The target is the reverse transcriptase zinc-binding domain-containing protein from Exidia glandulosa HHB12029.

Target sequence: MSALVQLRIGHAPLNKHLNRINCTESAACDACSAPSESVRHFVLECPAYAEQRWSMRLRLRRDAQSLSKLLYTEPGLNAIAKFITTTGRFRNTHTVAPRRR

Starting minibinder sequence: SIRAMRRDHRRMKREMKALRRKEFRAHVAYNIRRLRAAGAKDIPKKVAKIKARFKHAQRAIFKQMDKDFKAKLKAAKKAQQ

The structures and binding effects here are model predictions, so experiments might show something different.

Binder Arg33 hydrogen-bonds to the backbone of target Cys32, and binder Asp68 grazes target Arg61. Would the R33A/D68Q mutant be expected to bind better or worse than the starting design?

Prediction: Neither; it is about the same, and the starting design stays. Binder Ala33 has no stable contact, while Gln68 brushes target Leu58 and Arg61. The hydrogen bond appears dispensable.

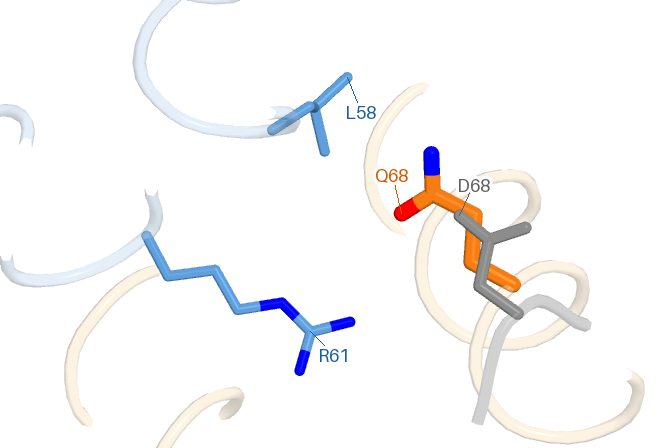
D68Q beside target Leu58 and Arg61, with the old side chain gray, the new one orange and target residues blue. The close-ups each come from a single predicted structure, whose polar contacts are dashed; some don't hold up in repeat predictions, and the text doesn't count them.

M16L and I61L change one residue on each binder helix. Both rest against target Trp54, and Met16 also meets target Arg57. True or false: this mutant and the starting design have about equal predicted binding?

Prediction: False; the mutant binds worse and is dropped. It has no reliably modelled placement, so contacts cannot explain the loss.

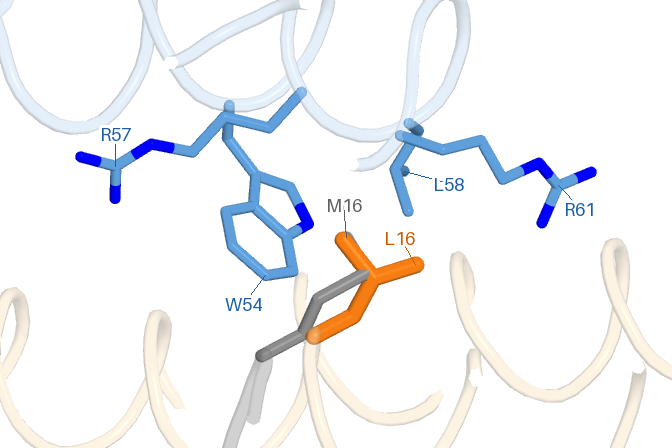
M16L with target Trp54, Arg57, Leu58 and Arg61.

Binder Ala26 lies against target Pro47, and binder Phe54 against target Glu51. Does A26W together with F54Y hurt predicted binding?

Prediction: Yes, badly, and neither swap is kept. The mutant's position on the target is uncertain. Tryptophan may be too bulky for alanine's place, though the tyrosine could also contribute.

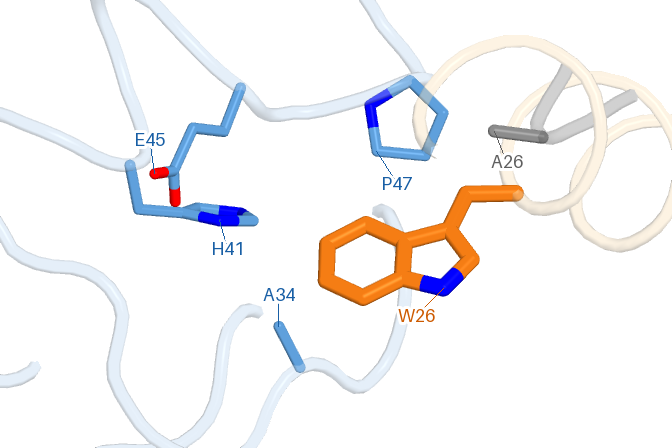
A26W with target Ala34, His41, Glu45 and Pro47.

Binder Met12 leans on target Arg61, while binder Ala57 hardly reaches target Glu51. Would the M12E/A57K mutant be expected to bind better or worse than the starting design?

Prediction: Better, and it becomes the best design so far. Glu12 still touches target Arg61. Lys57 and binder Arg53 form salt bridges with target Glu51, replacing one from binder Arg20. Both swaps put opposite charges near each other, which probably helps, but their separate effects are unknown.

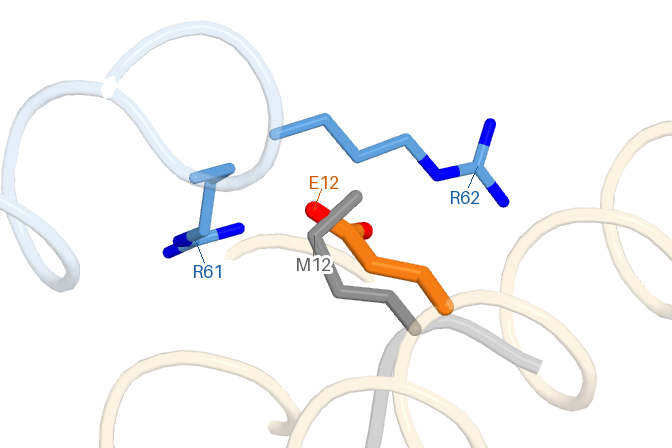
M12E with target Arg61 and Arg62.

Y30Q replaces a first-helix tyrosine lying across target loop residues Cys32, Pro47 and Ala48. True or false: predicted binding roughly matches that of the best design so far?

Prediction: False; the mutant binds worse, so Tyr30 stays. Gln30 touches target Cys32 and hydrogen-bonds to the backbone of target Ala31, but leaves Pro47 and Ala48. The polar bond seems a poor substitute for a ring covering this nonpolar patch.

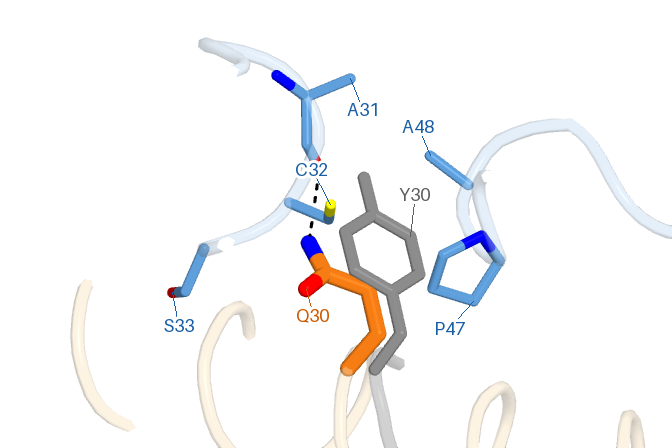
Y30Q with target Ala31, Cys32, Pro47 and Ala48.

Binder Ala26 now only skims target Pro47, while binder Tyr30 covers target Cys32, Pro47 and Ala48. Does A26V with Y30F hurt predicted binding?

Prediction: No, binding is essentially unchanged, and the swaps are not adopted. Val26 settles against target Pro47 and Phe30 keeps the tyrosine's contacts, suggesting that the ring matters more than its hydroxyl.

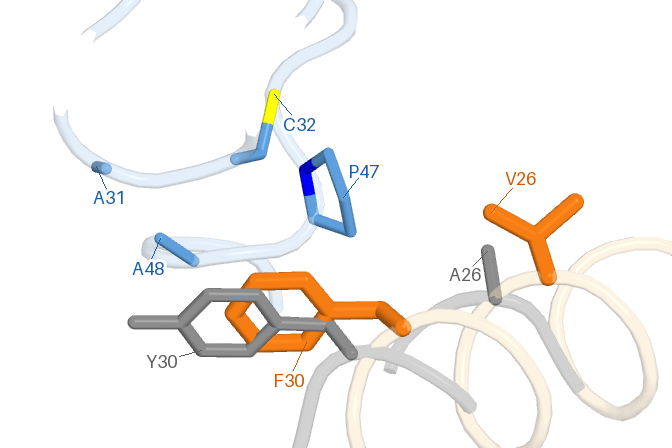
Y30F and A26V with target Ala31, Cys32, Pro47 and Ala48.

Binder Leu19 contacts target Trp54, Arg57 and Gln65, and binder Ile61 contacts target Trp54 and Leu58. Would L19W/I61L be expected to bind better or worse than the best design so far?

Prediction: Worse, so it is set aside. Leu61 keeps the same partners, but Trp19 meets target Arg57, Ala64 and Gln65 and misses Trp54. Binder Glu23 also loses its hydrogen bond to that tryptophan. Together the swaps probably disturb the fit around it.

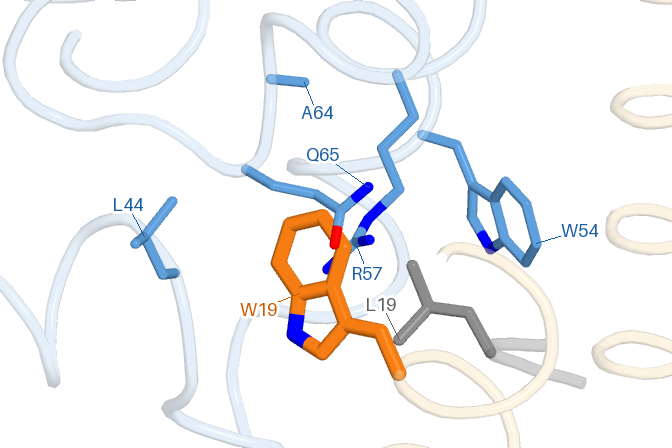
L19W with target Trp54, Arg57, Ala64 and Gln65.

E23F removes a first-helix glutamate that forms salt bridges with target Arg53 and Arg57 and hydrogen-bonds to target Trp54. True or false: modelled binding stays level with the best design so far?

Prediction: False; the mutant binds worse, and Glu23 is retained. Phe23 lies against target Arg57 and Gln65, but an uncharged ring cannot reproduce those polar bonds, which likely explains the decline.

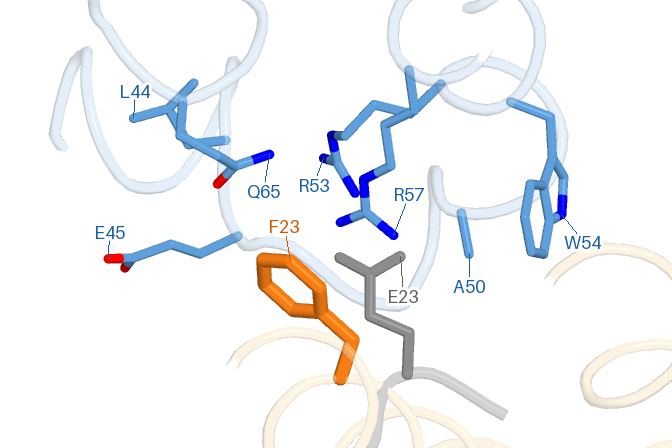
E23F with target Arg53, Trp54, Arg57 and Gln65.

On the binder's second helix, Gln58 touches target Trp54 and Gln64 touches target Leu58. Does Q58M with Q64I hurt predicted binding?

Prediction: No, it helps, and both swaps carry forward. Met58 and Ile64 keep those partners, and binder Glu12 gains contact with target Arg62. Nonpolar side chains plausibly suit this hydrophobic stretch of helix better than amides, although neither swap is tested alone.

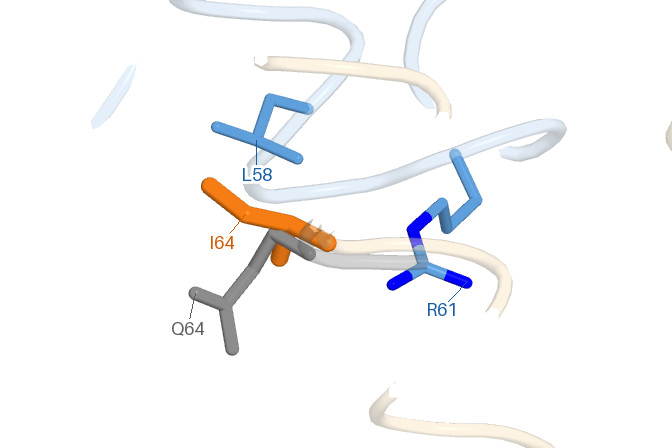
Q64I with target Leu58 and Arg61.

Binder Phe54, on the second helix, now rests on target Trp54. Would the F54L mutant be expected to bind better or worse than the best design so far?

Prediction: Better, and the swap is kept. Leu54 reaches target Ala50 and Glu51 as well as Trp54, and binder Ile61 gains contact with target Arg61. The smaller side chain may let the helix seat more snugly.

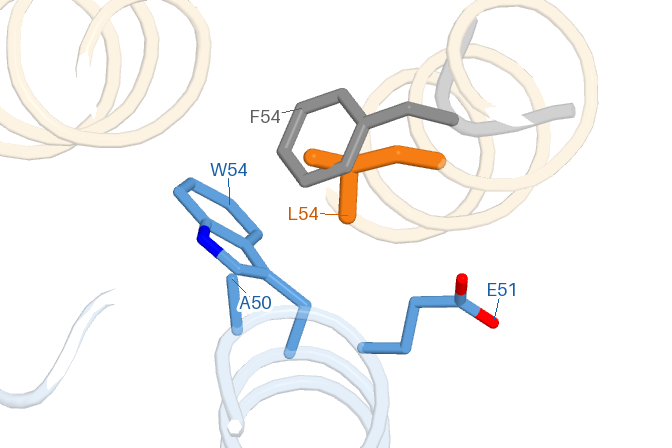
F54L with target Ala50, Glu51 and Trp54.

R53E/L54F changes binder Arg53, which forms a salt bridge with target Glu51, and binder Leu54, which touches target Ala50, Glu51 and Trp54. True or false: predicted binding is about equal to that of the best design so far?

Prediction: False; the mutant binds far worse and is discarded. Glu53 scarcely meets target Glu51, which is also Phe54's only remaining partner. Undoing F54L probably accounts for part of the loss, and turning charge attraction into repulsion may add to it.

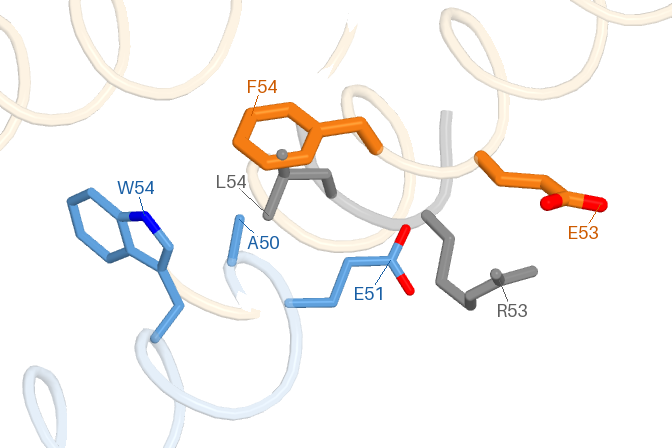
L54F and R53E with target Ala50, Glu51 and Trp54.

Binder Tyr30 now spans target Ala31, Cys32, Pro47 and Ala48, while binder Lys57 touches target Glu51 and hydrogen-bonds to target Ser55. Does Y30L with K57N hurt predicted binding?

Prediction: Yes, it hurts, so neither is kept. Leu30 holds the loop contacts except target Ala31, Asn57 only grazes target Glu51, and binder Leu54 loses target Ala50 and Trp54. Shorter reach at either swapped position could be responsible.

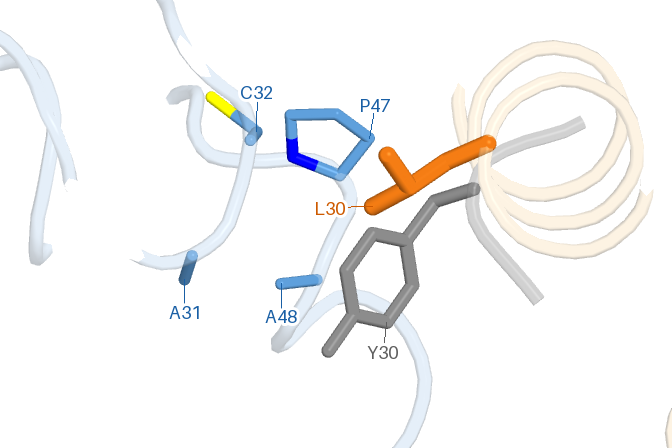
Y30L with target Ala31, Cys32, Pro47 and Ala48.

Binder Ile61 sits among target helix residues Trp54, Arg57, Leu58 and Arg61. Would I61F be expected to bind better or worse than the best design so far?

Prediction: Far worse, and Ile61 stays. Phe61 keeps those partners except target Arg61, which also loses its salt bridge with binder Glu12. Binder Leu54 parts from target Ala50. The larger, rigid ring may shift the surrounding interface.

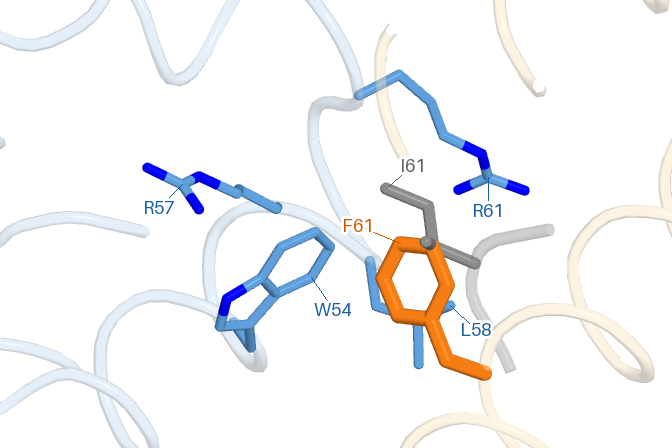
I61F with target Trp54, Arg57, Leu58 and Arg61.

H27F replaces a first-helix histidine that hydrogen-bonds to the backbone of target Pro47 and touches target Ala50. True or false: the mutant and the best design so far have similar predicted binding?

Prediction: True, they bind about equally, and His27 remains. Phe27 lies against target Ala50 and Glu51, perhaps making up for the lost hydrogen bond.

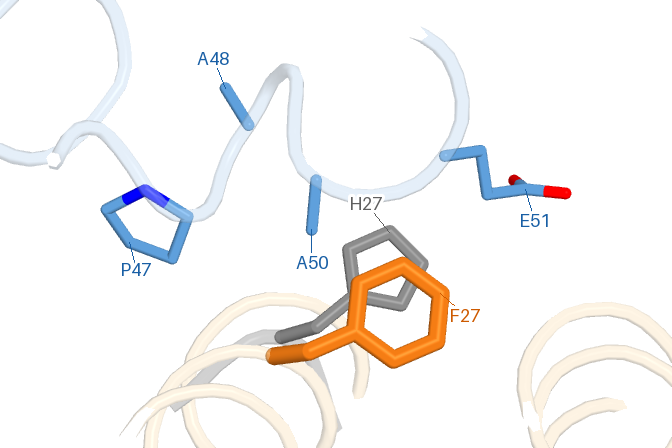
H27F with target Pro47, Ala48, Ala50 and Glu51.

Binder Arg33, in the first helix, now makes only glancing contact with target Cys32. Does R33P hurt predicted binding?

Prediction: Yes, severely, and it is rejected. Pro33 has no lasting target contact, and binder Lys57 loses its contacts with target Glu51 and Ser55. Since alanine is tolerated here in an earlier mutant, proline's tendency to disrupt helices is a likelier cause than the missing arginine.

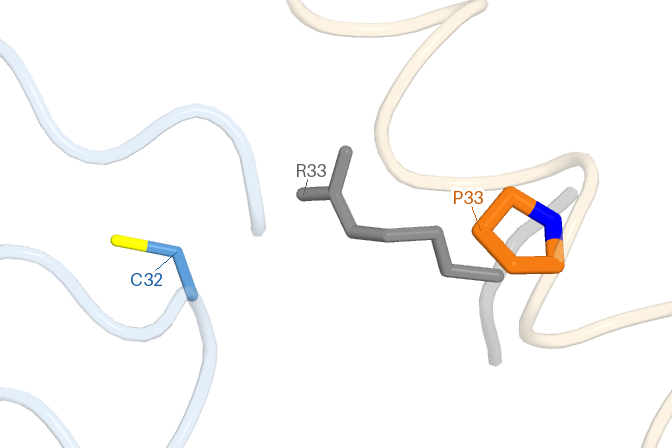
R33P with target Cys32.

Binder His27 engages target Pro47 and Ala50, and binder Met58 rests on target Trp54. Would H27I/M58W be expected to bind better or worse than the best design so far?

Prediction: Worse, so both swaps are dropped. Ile27 keeps its partners without the hydrogen bond. Trp58 contacts target Trp54 and Arg57, but binder Met16, Leu19 and Arg20 all lose target Trp54. Crowding by the new tryptophan is plausible, though H27I may share the blame.

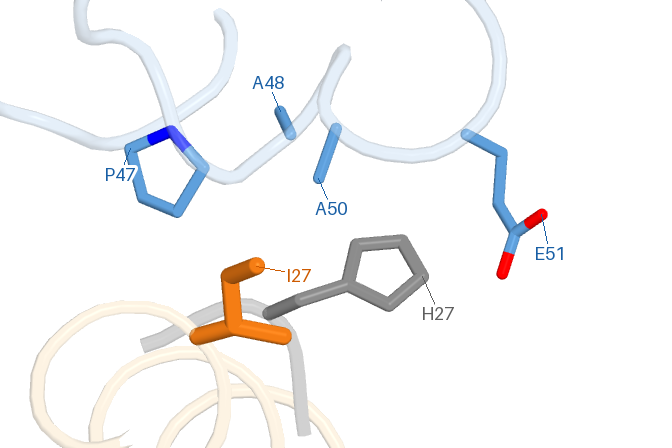
H27I with target Pro47, Ala48, Ala50 and Glu51.

The best design overall carries M12E, F54L, A57K, Q58M and Q64I. It is predicted to bind far better than the starting design, with a confidently modelled interface.

Final sequence: SIRAMRRDHRREKREMKALRRKEFRAHVAYNIRRLRAAGAKDIPKKVAKIKARLKHKMRAIFKIMDKDFKAKLKAAKKAQQ

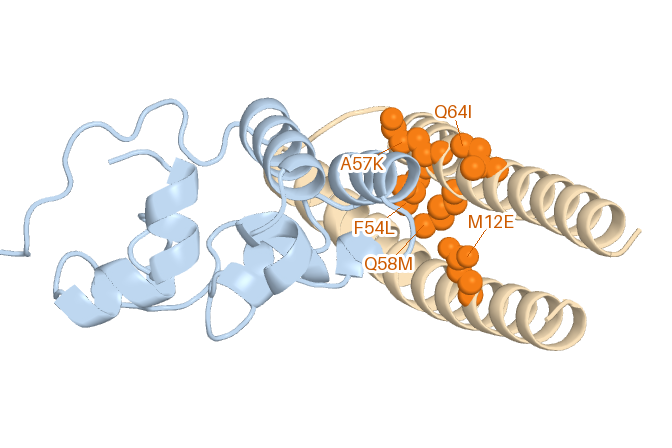
The final complex, with the target pale blue, the binder pale orange and side chains that differ from the start as orange spheres.

What does this target want from a binder?

The predictions favor medium-sized nonpolar side chains around target Trp54 and Leu58, supplied by binder Met16, Leu19, Leu54, Met58, Ile61 and Ile64. Around that core they favor complementary charges: binder Asp8, Glu12, Glu15, Glu23 and Asp68 face target Arg57, Arg61 and Arg62, while binder Arg53 and Lys57 face target Glu51. An aromatic ring at binder position 30 suits the target loops, and position 27 accepts histidine or phenylalanine.

On the binder, they argue against proline at 33, phenylalanine at 23, 54 or 61, and glutamine at 30. Tryptophan at 19, 26 or 58, leucine at 61 and glutamate at 53 also look unfavorable, though each appears only alongside another swap.